Student: A polar glutamine sits among the aromatic and greasy helix residues of this site on the target, a DJ-1/PfpI family protein from Legionella pneumophila.

The target sequence is: MPTSKKILMIVGDFNEDLEVYFPYQAMLMNNYLIDTVSPGKNKGDFIQTAVHDLDKPHLQSYTEKLGHLFPITADFSKITLKDYDALIIPGGRAAEYQRLNKDILAITRHFHETNKPIACICHGIQILAEALRNPVI

The starting 93-residue minibinder is: ERRFSLRLDGNTVTVTDDDGNVWVVRLEDRGIIETDDYVFVFAIIEDDDGDTYSFLVRFDADTGEVLAMRAPEVYRDDGKYVIEPVPVTATRN

Here is the predicted structure of the unmutated complex.
């Protein structure tokens, strides 16, 4: 029997609510294992998700409402990257600070350099773009 | 052990529990994802204690049969947040 695939999901405060809850459940529904991690957080900690505030359609952009809490399932400082088969990077306002985090960028680069899948959702693409911004030319 | 029933009517999901509590979730421009083979329905509720329940149901796109479902609970235990499955049933009208 082949071993189940294991997914790493990097989460953070003000990730978009759906973009954390749905991928988490979809991976488990398909018999993958999945861990959520965030810099400075340990198993049993949480992040606060956010949702678009769509009740103000007259504005030229949107603000956000608080969503829900999502648990951290593994210690960020103790993950072993070689044990993971794919990376998921949800979007939302978390990307604004996550793209500046050197540890997140290094993790993202690991999956790129080892040819493991990276799934970016919405603004999560900013982390991938920043991780690859400074190639040696 | 808490048990939920989920019922989908158009774009509205009604969730009930064993105690008769009811949550109504409108799935306007999120929460329904259609593919060639499947329809995924997603909903999140928060109870009065602040526990979060998220529901993901996969329906056969042709027959409407429930093919898979998950309903994890997020709760606080001894100062730590935990996510684990709870029993759920689903129907589509």
């Amino acid at each position: 029997m082949p071993t189940s695939k294991k997914i790493l999901m990097i989460v953070g405060d003000f990730n978009e609510d759906l973009e954390v809850y749905f991928p988490y459940q979809a991976m488990l529904m398909n018999n993958y294992l999945i861990d959520t991690v965030s810099p400075g957080k340990n198993k049993g900690d949480f992040i606060q998700t956010a949702v678009h505030d769509l009740d103000k359609p007259h504005l030229q952009s949107y603000t956000e409402k608080l969503g829900h809490l999502f648990p951290i399932t593994a210690d960020f400082s103790k993950i072993t990257l070689k044990d993971y088969d794919a990376l998921i990077i949800p979007g939302g306002r978390a990307a604004e600070y996550q793209r500046l985090n050197k540890d997140i960028l290094a993790i993202t680069r690991h999956f790129h350099e080892t040819n493991k899948p990276i799934a970016c959702i919405c603004h999560g693409i900013q982390i991938l773009a920043e991780a690859l911004r400074n190639p040696v030319i | 052990e808490r048990r939920f029933s989920l019922r989908l009517d158009g774009n509205t999901v009604t969730v009930t529990d064993d105690d008769g509590n009811v949550w109504v979730v409108r799935l306007e421009d999120r929460g329904i994802i259609e593919t060639d083979d499947y329809v995924f329905v997603f909903a999140i509720i928060e109870d009065d204690d602040g526990d979060t329940y998220s529901f993901l149901v996969r329906f056969d796109a042709d027959t409407g049969e429930v093919l898979a479902m998950r309903a994890p609970e997020v709760y606080r235990d001894d100062g730590k947040y935990v996510i684990e499955p709870v029993p759920v049933t689903a129907t589509r009208n």

How do they meet?

Tutor: All structures and binding effects here are predicted; none of these binders has been made or tested. That glutamine, target Gln25, hydrogen-bonds to binder Ser54. The binder's strands cover the target's nearby Leu18, Tyr21, Phe22 and Met29, and reach across to its Gly44 and Pro71.

Student: Does leucine in place of binder Ala68 lose or gain affinity?

Tutor: It is predicted to lose a great deal. Alanine rests against target Met29, whereas the mutant has no reliable placement. There may be too little room for leucine.

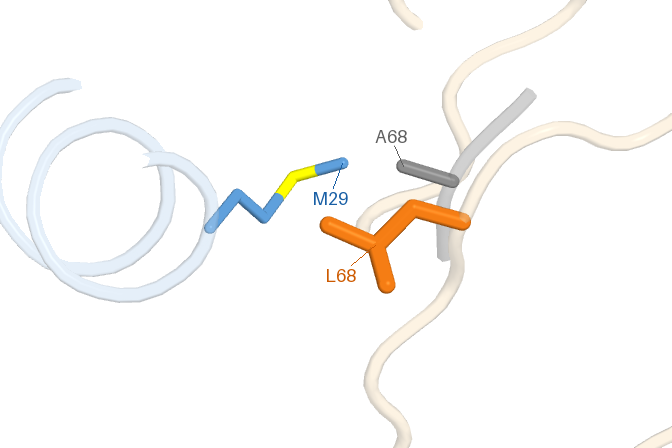
Leucine in place of binder Ala68 near target Met29, with the old side chain gray, the new one orange and target residues blue. The close-ups each come from a single predicted structure, whose polar contacts are dashed; only those that persist from model to model count as bonds in the text.

Student: Does tyrosine in place of binder Leu56 weaken or strengthen the association?

Tutor: It weakens it sharply in the prediction. This strand leucine nestles among target Phe22, Gln25, Ala26 and Met29. The mutant cannot be positioned with confidence, perhaps because its ring is too bulky.

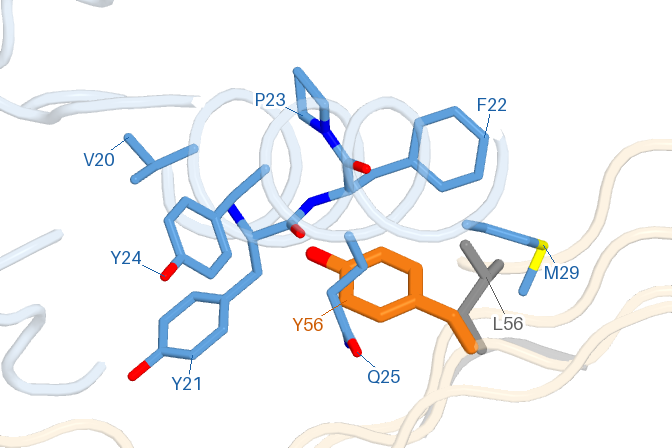
Tyrosine in place of binder Leu56, overlaid on the earlier pose near target Phe22, Gln25 and Met29.

Student: Where does isoleucine in place of binder Arg70 stand?

Tutor: Ahead of the start in predicted binding, so it becomes the running best. Isoleucine keeps arginine's contacts with target Leu28 and Met29 and adds Gln25. A branched, uncharged side chain plausibly suits both the strand and this greasy patch. Meanwhile, binder Phe42 trades target Phe22 for Gln25, and binder Thr52 leaves target Tyr21.

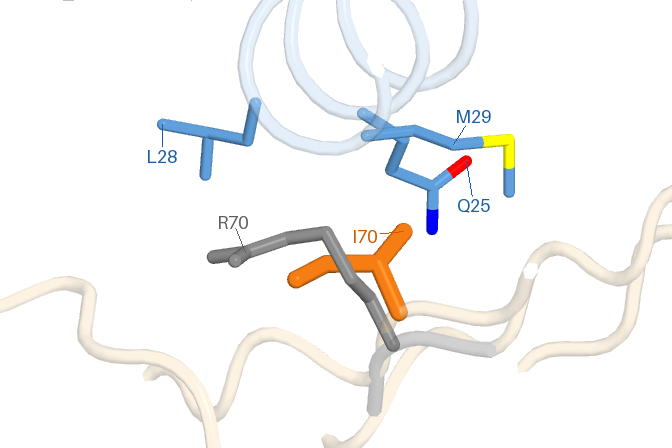
Isoleucine in place of binder Arg70, with target Gln25, Leu28 and Met29.

Student: How does threonine in place of binder Ile83 fare?

Tutor: It is expected to fare far worse. Isoleucine lies against target Tyr24, Phe70 and Pro71, and with threonine no dependable complex emerges. Those rings probably need a larger, less polar partner.

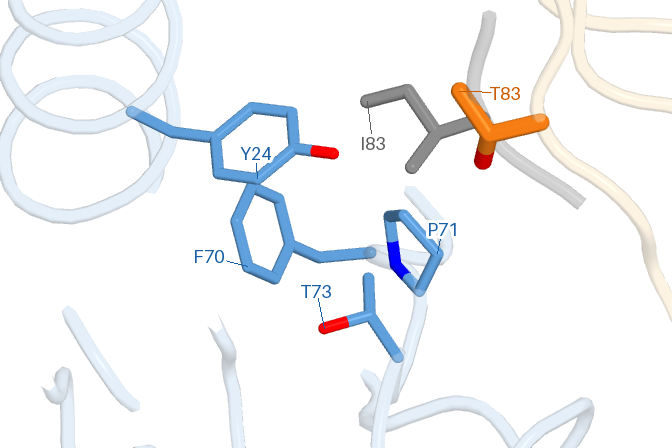
Threonine in place of binder Ile83, with target Tyr24, Phe70 and Pro71.

Student: Does isoleucine in place of binder Tyr81 improve complementarity?

Tutor: No, predicted binding worsens greatly. Tyrosine makes a backbone-to-backbone hydrogen bond with target Gly44 and touches target Phe46, Leu69 and Pro71. The mutant's placement is uncertain; isoleucine may be too short to span that surface.

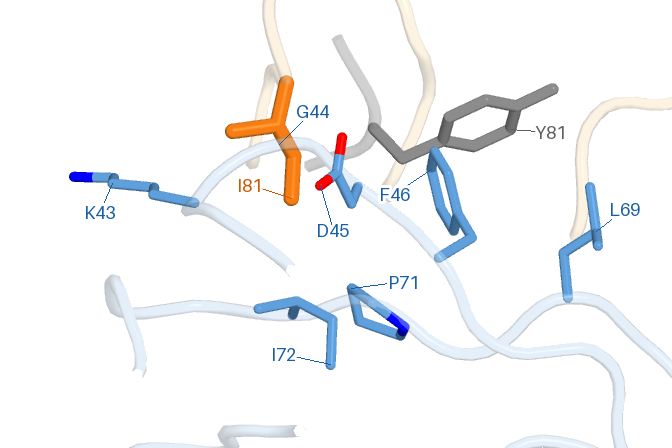
Isoleucine in place of binder Tyr81, with target Gly44, Phe46, Leu69 and Pro71.

Student: Is affinity lost or gained with isoleucine in place of binder Phe42?

Tutor: Gained, by prediction, and the mutation joins Ile70 in the running best. This strand position keeps target Leu18 and Tyr21 and exchanges Gln25 for Phe22. Binder Ile44 also reaches target Leu18, and binder Thr52 regains target Tyr21. The smaller side chain may let the sheet settle closer.

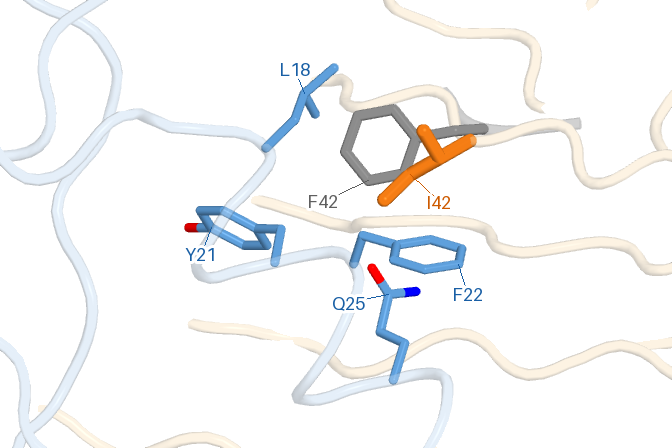
Isoleucine in place of binder Phe42, with target Leu18, Tyr21, Phe22 and Gln25.

Student: Does methionine in place of binder Arg58 weaken or strengthen the association?

Tutor: The computed association is much weaker, with no trustworthy arrangement of the chains. Arginine only grazes target Met29 and Asn30, so its contacts don't explain the loss.

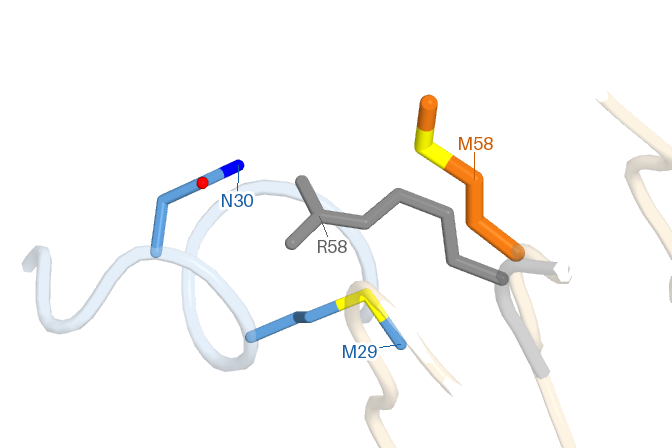
Methionine in place of binder Arg58, overlaid on the earlier pose near target Met29 and Asn30.

Student: Where does phenylalanine in place of binder Ser54 stand?

Tutor: Far behind the running best in modelled binding. Serine touches target Tyr21 and hydrogen-bonds to Gln25, partly through backbone. The mutant finds no convincing fit. Phenylalanine lacks the hydroxyl and probably crowds the helix.

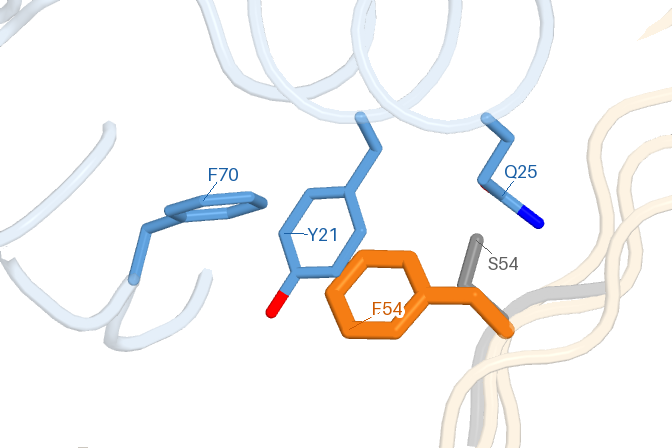
Phenylalanine in place of binder Ser54, overlaid on the earlier pose near target Tyr21, Gln25 and Phe70.

Student: How does leucine in place of binder Val82 fare?

Tutor: Worse, by prediction. Either residue merely brushes target Pro71, but binder Ile44 loses target Leu18, binder Thr52 loses target Tyr21, and the backbone hydrogen bond between binder Ser54 and target Gln25 disappears. Leucine favors strands less than valine and may shift the sheet.

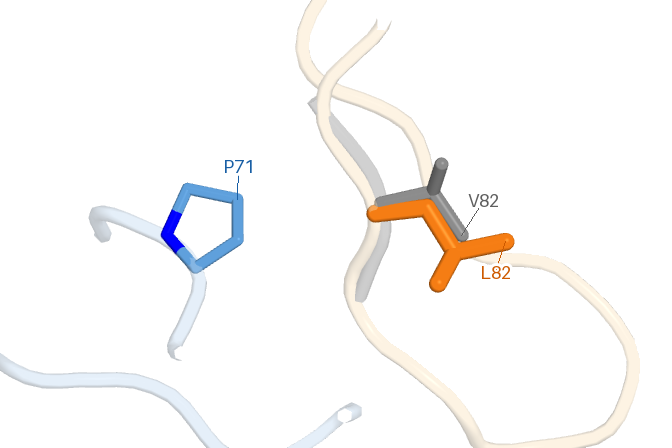
Leucine in place of binder Val82, with target Pro71.

Student: With Ile42 and Ile70 in the binder, does tyrosine in place of Leu56 improve complementarity?

Tutor: No, predicted binding again worsens greatly. Leucine's fit among target Phe22, Gln25, Ala26 and Met29 gives way to an uncertain complex, suggesting that space is still tight.

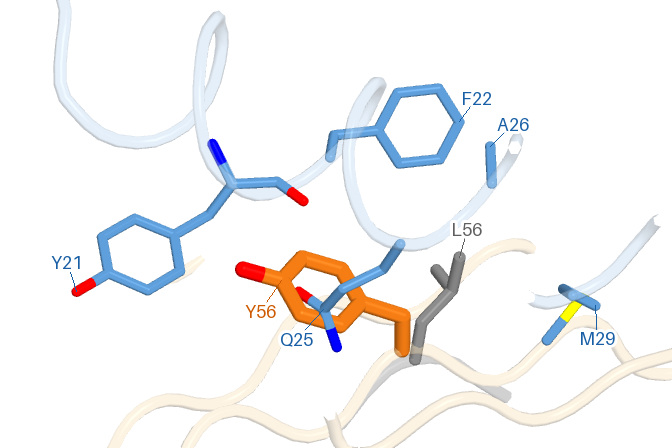
Tyrosine in place of binder Leu56, overlaid on the earlier pose near target Phe22, Gln25, Ala26 and Met29.

Student: Does methionine in place of binder Lys80 lose or gain affinity?

Tutor: It loses predicted affinity. Both residues contact target Gly44, leaving the cause unclear.

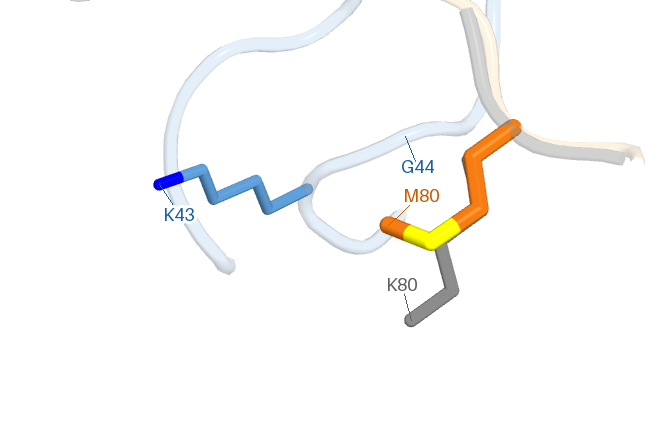
Methionine in place of binder Lys80, with target Lys43 and Gly44.

Student: Does glutamine in place of binder Arg30 weaken or strengthen the association?

Tutor: It is expected to weaken it. In the running best, this loop arginine forms a salt bridge with target Glu16, while glutamine only skims target Leu18. Losing the charge pair probably matters. Binder Thr52 gains target His68, but the backbone hydrogen bond between binder Ser54 and target Gln25 goes.

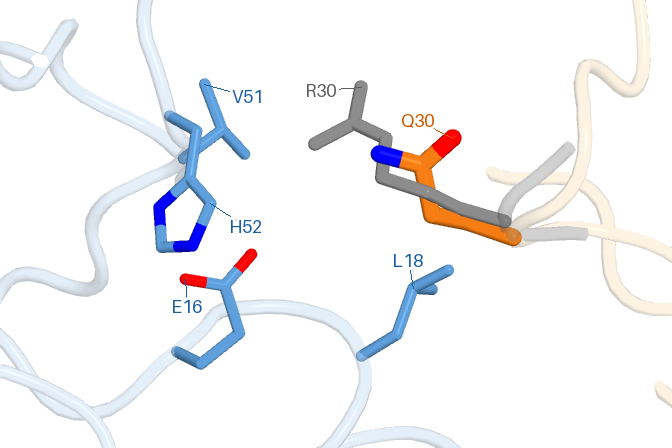
Glutamine in place of binder Arg30, with target Glu16 and Leu18.

Student: Where does serine in place of binder Pro72 stand?

Tutor: Ahead in predicted binding, so it joins Ile42 and Ile70 in the running best. Proline simply leans on target Gln25, whereas serine hydrogen-bonds to it, and binder Thr52 picks up target His68. The glutamine likely benefits from another polar partner, and removing proline may also relax the strand.

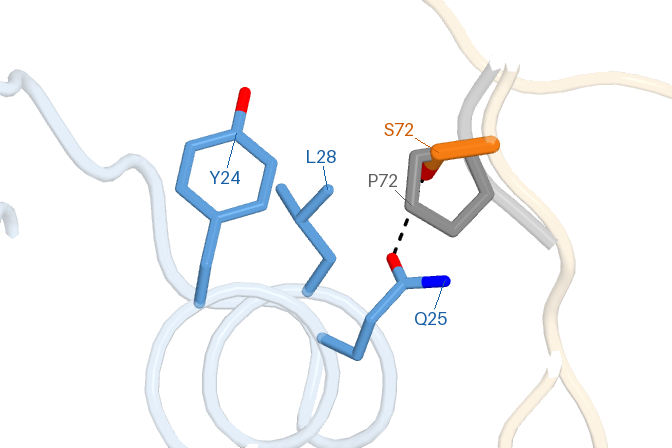
Serine in place of binder Pro72, with target Tyr24, Gln25 and Leu28.

Student: How does alanine in place of binder Gly31 fare?

Tutor: About equally in the prediction, so glycine stays. Both loop residues hardly reach target Leu18, and binder Arg30's added contact with that leucine brings no clear benefit.

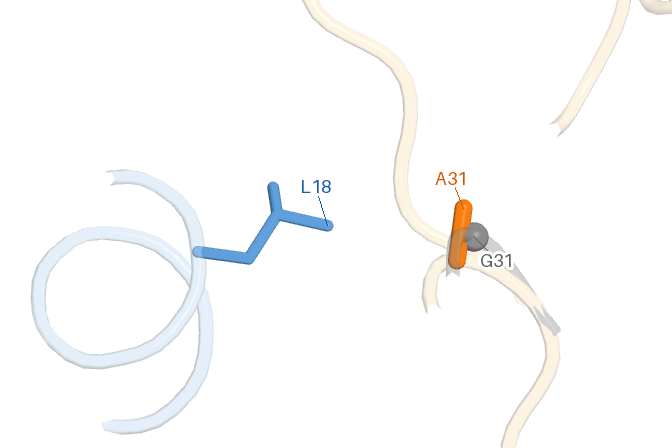
Alanine in place of binder Gly31, with target Leu18.

Student: Does valine in place of binder Leu67 improve complementarity?

Tutor: No, computed binding is essentially unchanged, and leucine stays. Neither holds a lasting target contact from this strand position, and binder Thr52 lets go of target Tyr21 at little apparent cost.

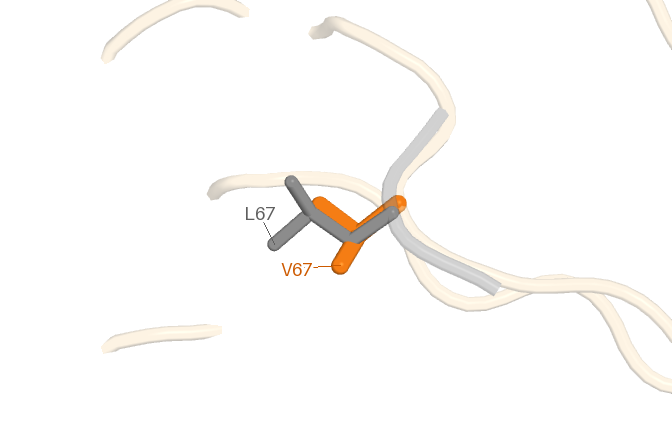
Valine in place of binder Leu67, with no target residue near enough to draw.

Student: Does tyrosine in place of binder Val57 lose or gain affinity?

Tutor: It is predicted to lose affinity. Both residues sit at the fringe of target Met29, so the contacts offer no explanation.

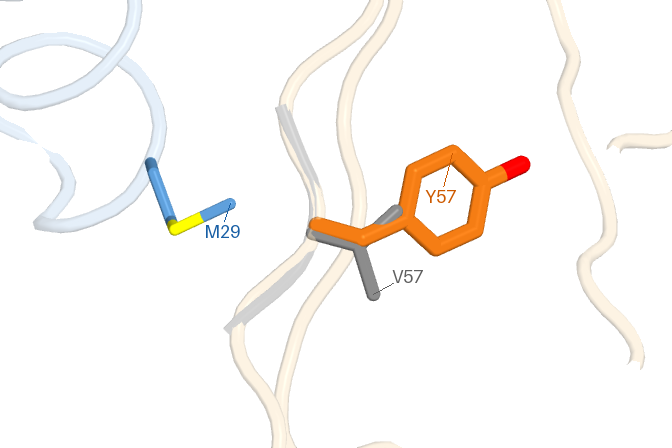
Tyrosine in place of binder Val57, with target Met29.

Student: On this running best, does isoleucine in place of binder Tyr81 weaken or strengthen the association?

Tutor: It weakens the modelled association. Isoleucine keeps the backbone bond to target Gly44 and still touches Phe46 and Pro71, but misses Leu69. Although binder Arg30 gains packing against target Glu16, that apparently cannot make up for tyrosine's reach.

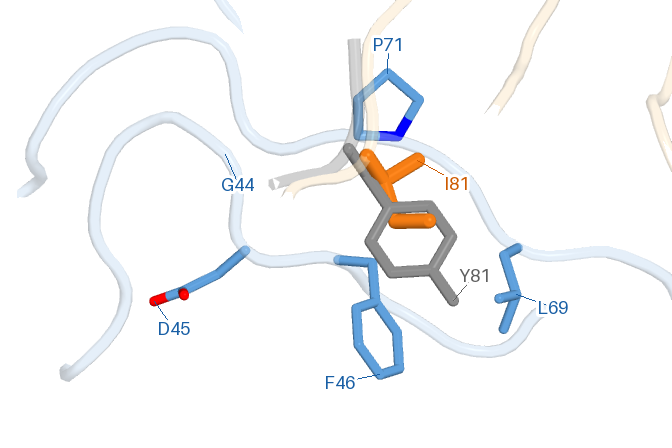
Isoleucine in place of binder Tyr81, with target Gly44, Phe46, Leu69 and Pro71.

Student: Which design is best overall?

Tutor: The one with isoleucine in place of both Phe42 and Arg70, and serine in place of Pro72. It is predicted to bind far better than the start, with a confidently modelled interface.

Its sequence is: ERRFSLRLDGNTVTVTDDDGNVWVVRLEDRGIIETDDYVFVIAIIEDDDGDTYSFLVRFDADTGEVLAMIASEVYRDDGKYVIEPVPVTATRN

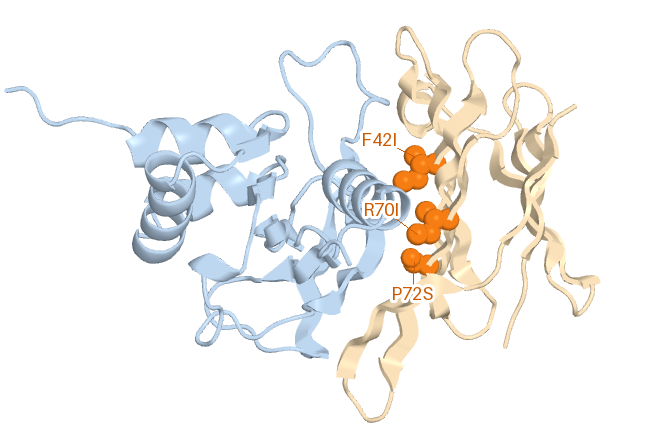
The whole final complex, with the target pale blue, the binder pale orange and the side chains that differ from the start as orange spheres.

Student: What does this target want from a binder?

Tutor: The predictions favor small hydrogen-bonding partners for target Gln25, supplied by binder Ser54 and Ser72, surrounded by aliphatic side chains. Binder Ile42, Leu56 and Ile70 cover the helical surface, with small Ala68 against target Met29. Around target Pro71, they favor the long aromatic reach of binder Tyr81, whose backbone pairs with target Gly44, and hydrophobic binder Ile83.

They also favor keeping the binder's charged Arg30, Arg58 and Lys80 and its strand residues Val57 and Val82, though the reasons are less certain. They disfavor extra bulk at binder positions 54, 56 and 68, a shorter side chain at 81, and a small polar one at 83.